A binder for this site on the PAS domain-containing protein of Neorhizobium alkalisoli faced a mixed chemical surface. Nonpolar side chains lay among charged and polar ones, across helices and an adjoining loop. Covering the nonpolar groups releases water favorably, but covering their polar neighbors carries a cost unless they find new partners.

The target sequence was: MGIQAIFQPDLSQLGMYAFDVCANKLIGDSAFANIHGLPVDKAANGLSIEFIINRIVDGDRERTAKEVHTAILTGAFIQSQFRVKTESGELKHVGWFGRCLHDADGMPTQFTGGVFDQSKGFVGRH

The starting minibinder, 91 residues long, was: MKEYKSKKELMEELKKVLEEIVKSEDFEKIDKALELLEKSEGVLDSEEIELLKKQLRKIKKSGDKEFIKKLKAYLRVFIIYAEELIKVLEE

Structure prediction before any mutation:
Amino acid sequence: MGIQAIFQPDLSQLGMYAFDVCANKLIGDSAFANIHGLPVDKAANGLSIEFIINRIVDGDRERTAKEVHTAILTGAFIQSQFRVKTESGELKHVGWFGRCLHDADGMPTQFTGGVFDQSKGFVGRH
Amino acid sequence: MKEYKSKKELMEELKKVLEEIVKSEDFEKIDKALELLEKSEGVLDSEEIELLKKQLRKIKKSGDKEFIKKLKAYLRVFIIYAEELIKVLEE
């Protein structure tokens, strides 16, 4: 059984999340937690949107809050990035994408999408 | 009708009024919120203003508890944005 191991993508590089807008509760998987520099159980138990925004560095915070608000308001697909500062002071670069679903009355229900490590090193070829 | 001295002061009052609507269900404050949004041109985009006004007007037309819960959740997200916007606005 050697063939499957050769070409499997490393899905640990893509974190998934679902944000229940009404409950103010975001659930993220283990890759989401690792990319954000969070304990896995904390992301699995649920995070508030305030908690997420407050971890974002000052320089990215207003822009990201506007992006999230606008995406919830419109339901449009969004892809962007922000930097978070972990408790140890480490800076993590988070790329993210998602879309907010609306019900028949036009009210937001669930915002789902993914995150990935925006930080990429130089990849040598020779 | 009082004129606000700065964009920051205007947004602080809007945030406060929206917080009263969300936290206390003080729906008598909706007309005040609509008035403040009307004055927010130049701070908020015209499209933002119109969409927020439409959402607030829906609460005046509906007593449905599920709709009110969803509208409060929507307003919470705008309040977070307003808080961050206030931090970057000039005095």

All structures and binding outcomes here were predicted, with no measurements behind them. The binder met the target mainly through its fourth helix, with help from the third. Each mutant was made from the best design so far, called the baseline, and compared with it.

The first mutant paired I80V with Y81W and was worth a look, because it did not move predicted binding. On the fourth helix, W81 kept the tyrosine's contacts with target A65, K66 and H69 and added a hydrogen bond to target E62. The shorter V80 still touched target E50 and I53 but lost I49. A gain and a loss may have cancelled, and neither replacement was kept.

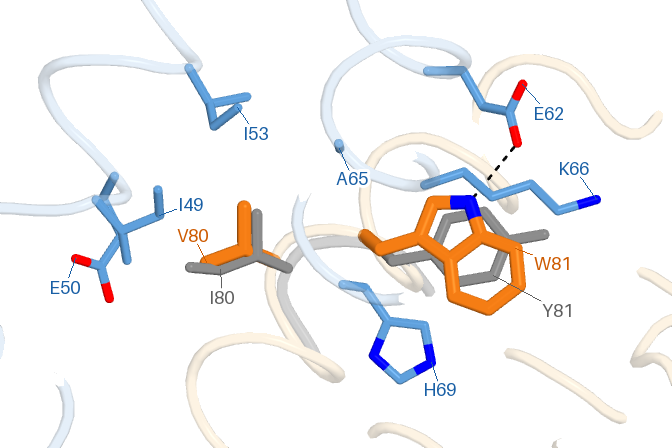
I80V and Y81W, with old side chains in gray, new ones in orange, and target residues including I49, E62 and K66 in blue. The close-ups each come from a single predicted structure, whose polar contacts are dashed; the text goes by what most predictions agree on, which may be fewer bonds.

With F67Y, the modelled binder held the target about as firmly as before. Either ring rested against M107 in the target's loop, and the added hydroxyl found no steady partner. The starting design remained the baseline.

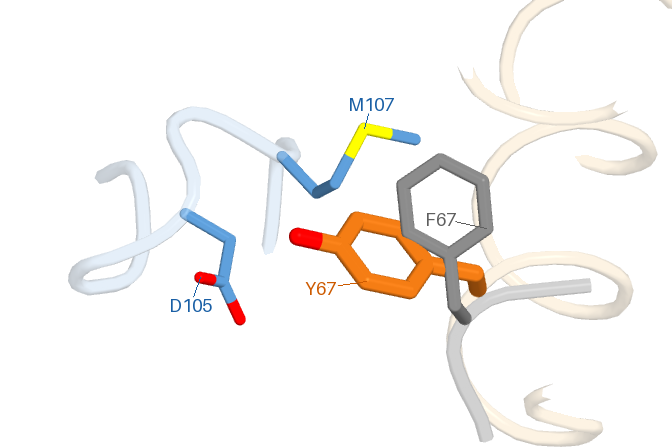
F67Y beside target D105 and M107.

With F67Y and Y81W together, the binder's predicted hold tightened. The indole of W81 again donated a hydrogen bond to target E62, and binder L85 also reached E62, while Y67 made no lasting contact. Binder D45 lost its salt bridge to target K66, and binder I80 lost touch with target I49. Since F67Y alone had been neutral, tryptophan probably supplied the gain, at least alongside Y67. Both replacements entered the baseline.

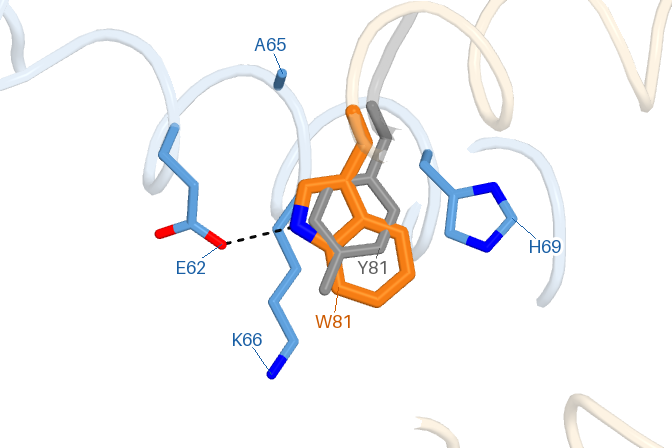
Y81W among target E62, A65, K66 and H69.

With L51K applied, computed binding was reduced. This third-helix position lay against target L73 as either leucine or lysine, whose long hydrocarbon stem can also cover a nonpolar neighbor. The contacts did not explain the loss, and L51 stayed.

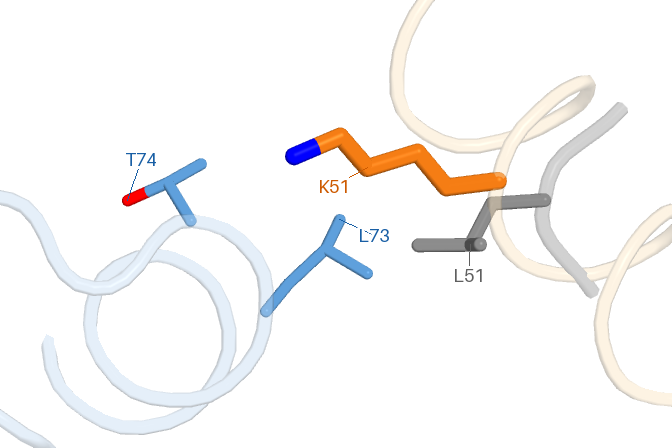
L51K near target L73 and T74.

V77W deserved a look, because it severely impaired predicted binding. The valine, midway along the fourth helix, had nestled against target V68, H69 and I72, and the mutant could not be placed reliably on the target. The indole was probably too large for a spot where two helices met so closely. V77 was retained.

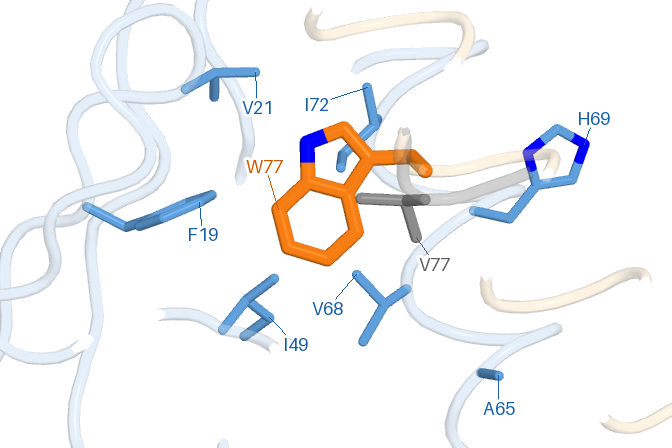
V77W with target V21, V68, H69 and I72.

With R76T and V77T, the binder was predicted to hold the target less firmly. R76 had hydrogen-bonded to the backbone of target V21 and leaned on N24, whereas T76 only grazed target E50. T77 kept target I72 and gained a hydrogen bond to H69, but lost V68. New polar bonding apparently did not repay these losses, though neither replacement could be blamed separately. Both were dropped.

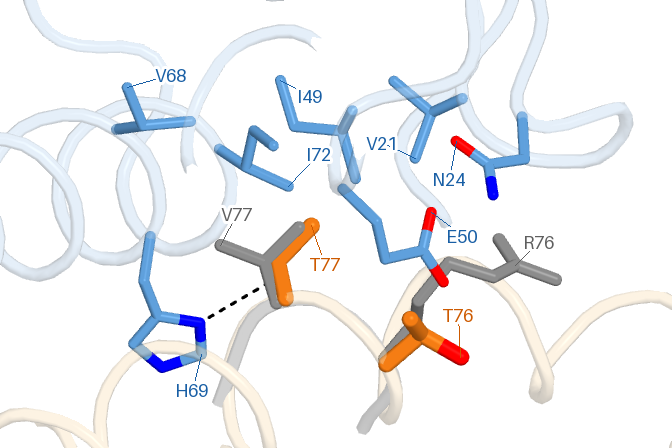
R76T and V77T with target V21, N24, E50, V68, H69 and I72.

With F78Y, the computed hold on the target loosened sharply. F78 had lain against target H69, and the tyrosine mutant yielded no dependable arrangement of the complex. Its only addition was a hydroxyl, which may have lacked room or been buried without a partner. The baseline kept phenylalanine.

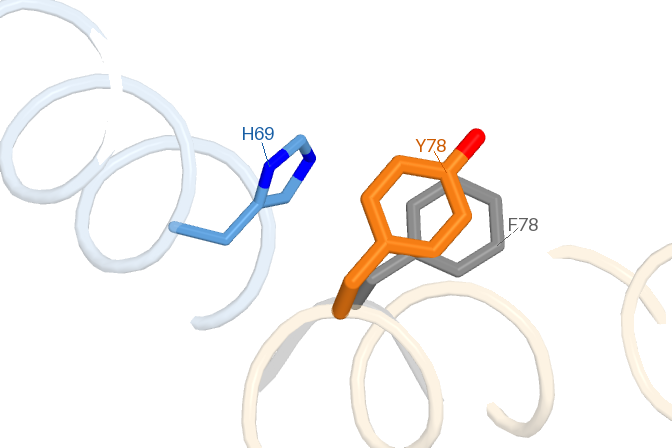
F78Y beside target H69.

With R76G applied, predicted binding was greatly reduced, and the binder's position on the target became uncertain. Glycine removed the side chain that had reached target N24 and the backbone of V21. It also tends to destabilize helices, so lost contacts and added flexibility could both have contributed. R76 stayed.

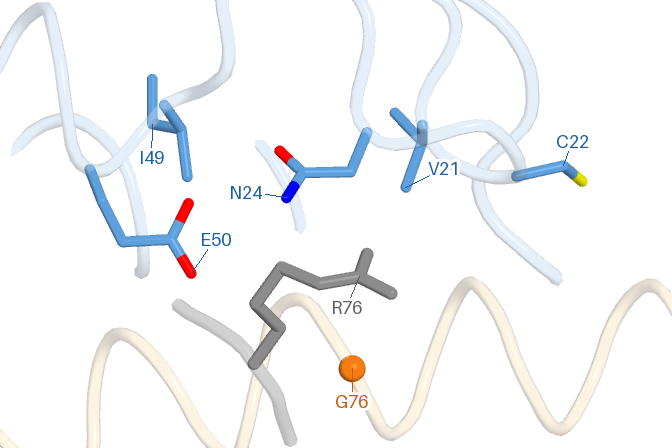
R76G near target V21, C22 and N24.

K69E merited a look, because it impaired modelled binding. Binder K69 had only brushed target C22, and glutamate made no stable contact, but the hydrogen bond from binder R76 to target V21 disappeared. The charge reversal may have acted indirectly, perhaps by drawing the arginine away. It was not carried forward.

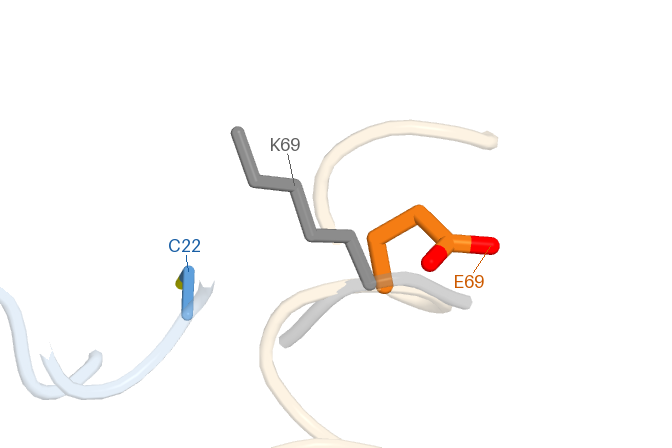
K69E beside target C22.

With Y74I, the binder held the target far more firmly in the prediction. The tyrosine, on the fourth helix, had touched target I72, L73 and P108 and hydrogen-bonded to the backbone of G106. Isoleucine gave up that bond and settled against target M107 and P108, while binder L52 gained contact with target H69 and L73. Exchanging the ring for a compact nonpolar group plausibly let the third helix approach more closely. Y74I joined the baseline.

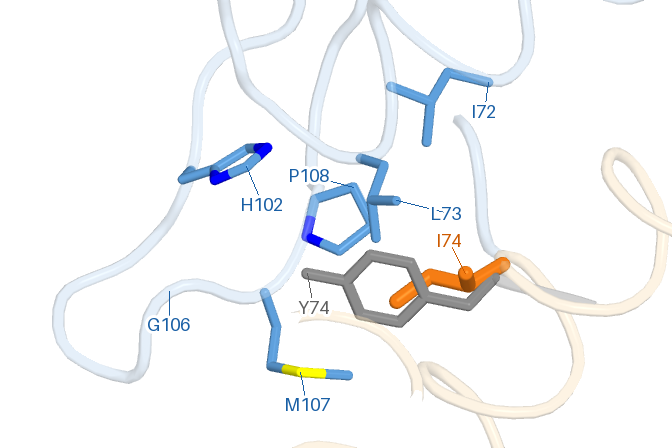
Y74I among target I72, L73, G106, M107 and P108.

With L51K, now made on this baseline, the predicted hold was essentially unchanged. Once again both side chains touched target L73. Binder L52 now covered that residue too, which may have made leucine at 51 less important than before. A replacement's effect could thus depend on the rest of the design. L51 was left in place.

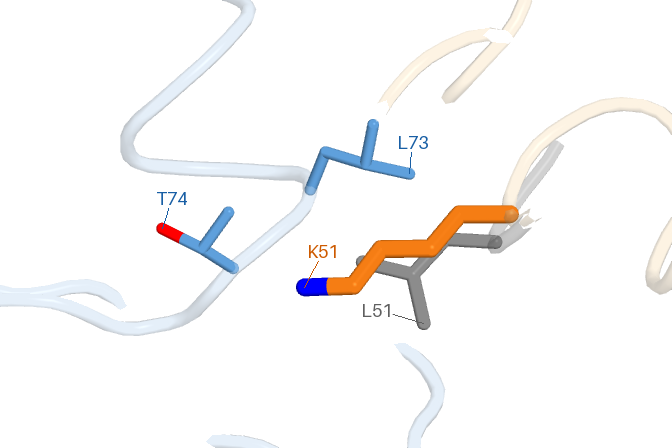
L51K with target L73 and T74.

With Q55R applied, binding was expected to be enhanced. The glutamine, on the third helix, had scarcely reached target G106 and M107. The longer arginine lay along M107 and hydrogen-bonded to the G106 backbone, and binder E48 gained contact with target T70. Arginine seemed to suit this loop by offering a nonpolar stem to the methionine and a donor to the backbone carbonyl. Q55R was carried forward.

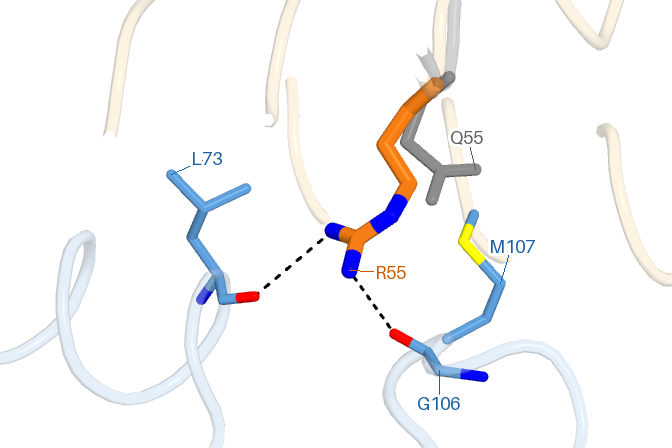
Q55R near target L73, G106 and M107.

The reversion I74Y was worth examining, because it strongly impaired predicted binding. Tyrosine contacted target I72 and L73 and hydrogen-bonded to H69, but gave up isoleucine's contacts with target M107 and P108. As before, fit against the loop appeared to matter more than a hydrogen bond from this position. I74 stayed.

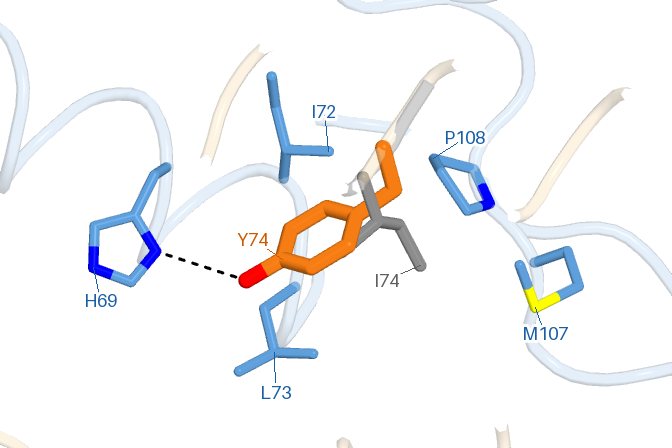
I74Y among target H69, I72, L73, M107 and P108.

With R55Y and I74F, the modelled binder held the target much less firmly. Y55 preserved arginine's contacts with target G106 and M107. F74 kept target P108 but traded M107 for H69, I72 and L73, and binder L52 came away from target L73. This resembled the earlier behavior of tyrosine and cast suspicion on the ring at 74, although the pairing left the cause unsettled. Neither replacement was kept.

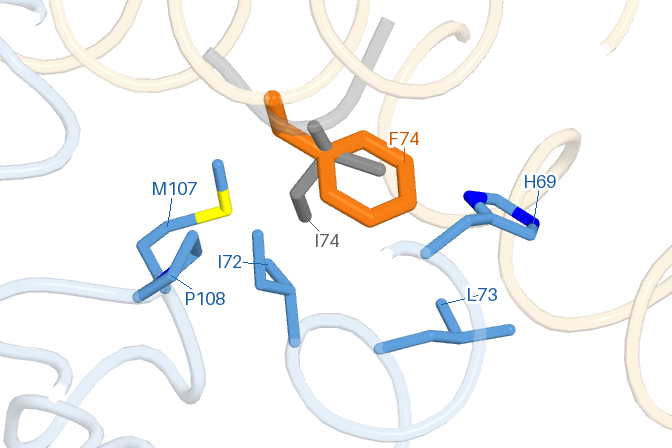
I74F among target H69, I72, L73, M107 and P108.

With K69H, the binder's computed hold stayed about the same. Histidine, like lysine, only skimmed target C22. Unlike glutamate, it introduced no negative charge, which may be why the hydrogen bond from binder R76 survived. The baseline did not change.

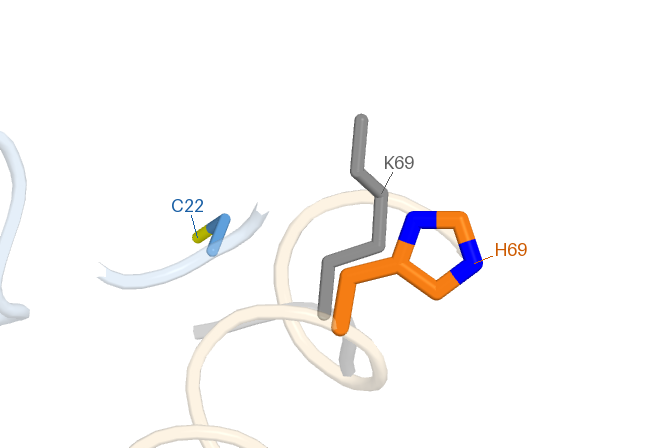
K69H beside target C22.

With A73G applied, predicted binding was maintained. The alanine methyl on the fourth helix had sat against target V21 and C22, while glycine kept only a faint contact with V21. That small patch of packing seemed to contribute little, but removing it brought no advantage, so A73 remained.

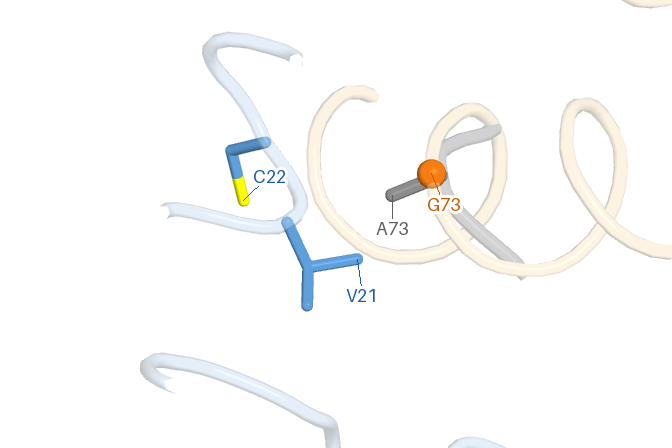
A73G facing target V21 and C22.

I74Q warranted a look, because it greatly impaired computed binding. Isoleucine had fitted against target M107 and P108, and with glutamine no trustworthy bound structure emerged. A polar amide was probably a poor match for those nonpolar side chains, suggesting that merely avoiding a ring was not enough. I74 was retained.

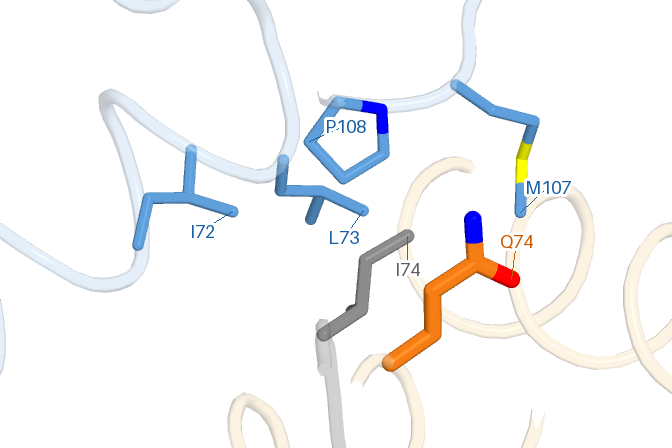
I74Q laid onto the earlier design's pose, with target I72, L73, M107 and P108.

With E48N, the binder was predicted to hold the target about as firmly. On the third helix, E48 had hydrogen-bonded to target T70 and touched L73. Asparagine kept the L73 contact and bonded to target H69 instead. One polar interaction apparently stood in for another, and the baseline kept E48.

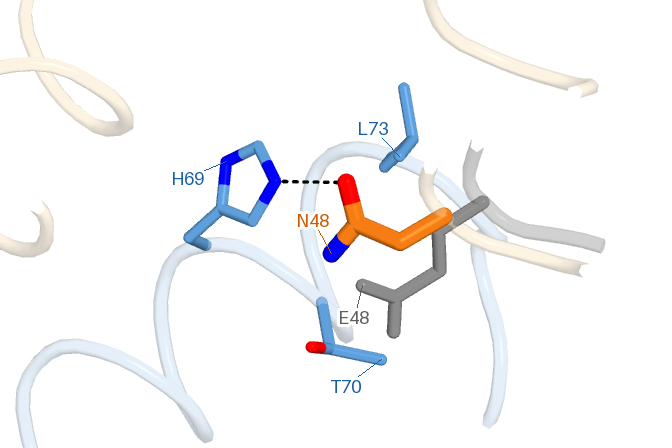
E48N near target H69, T70 and L73.

With D45E and A73G, the modelled hold was effectively unchanged. Neither acidic side chain at binder loop position 45 engaged the target steadily. Glycine again gave up the packing on target C22 and only grazed V21, consistent with its neutral result alone. Neither replacement was adopted.

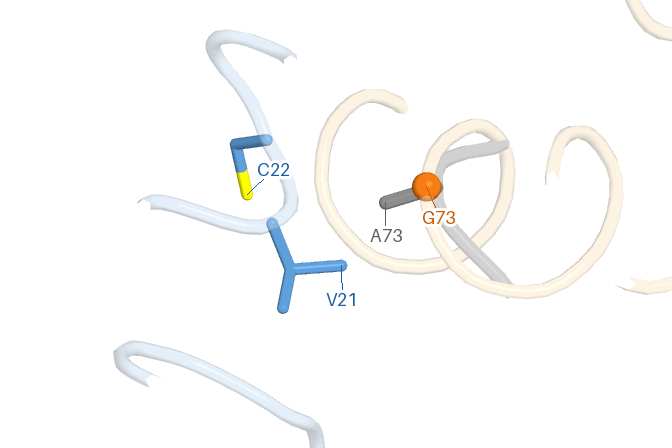
A73G with target V21 and C22.

The best design overall carried Q55R, F67Y, Y74I and Y81W. It was predicted to bind far better than the starting design, with a confidently modelled interface.

Its sequence was: MKEYKSKKELMEELKKVLEEIVKSEDFEKIDKALELLEKSEGVLDSEEIELLKKRLRKIKKSGDKEYIKKLKAILRVFIIWAEELIKVLEE

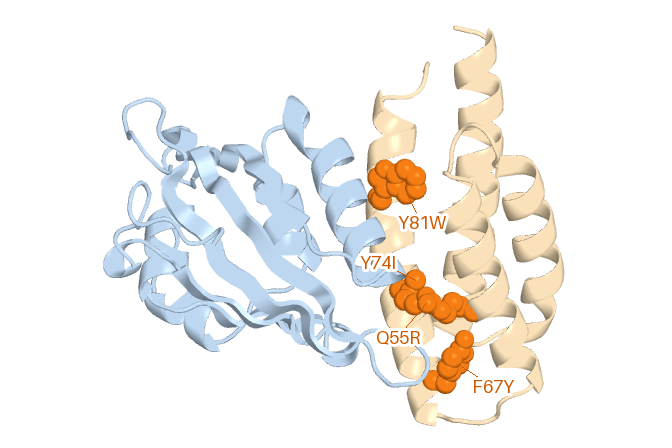
The final complex, with the target in pale blue, the binder in pale orange, and the side chains changed from the start as orange spheres.

For this target, the predictions favored a closely fitted, largely nonpolar face on the binder's fourth helix. The clearest preference was for a compact aliphatic residue, isoleucine, at 74 against target M107 and P108. Alongside it they favored a small valine at 77 against target V68, H69 and I72, phenylalanine at 78 against target H69, and tryptophan at 81, adopted together with Y67, bonding to target E62. Long hydrogen-bond donors served at the flanks, with arginines at binder 55 and 76 reaching the target backbone at G106 and V21. Binder L51 and L52 covered target L73. Binder K58 and K70 formed salt bridges with target D105 and D103, though neither lysine was varied.

The predictions tolerated the binder replacements E48N, K69H and A73G, and L51K only on the baseline containing I74. They disfavored tyrosine, glutamine and probably phenylalanine at 74, a bulky ring at 77, a hydroxyl on the ring at 78, loss of the arginine at 76, and glutamate at 69. Added hydrogen bonds appeared to help only when the nonpolar fit around them was preserved.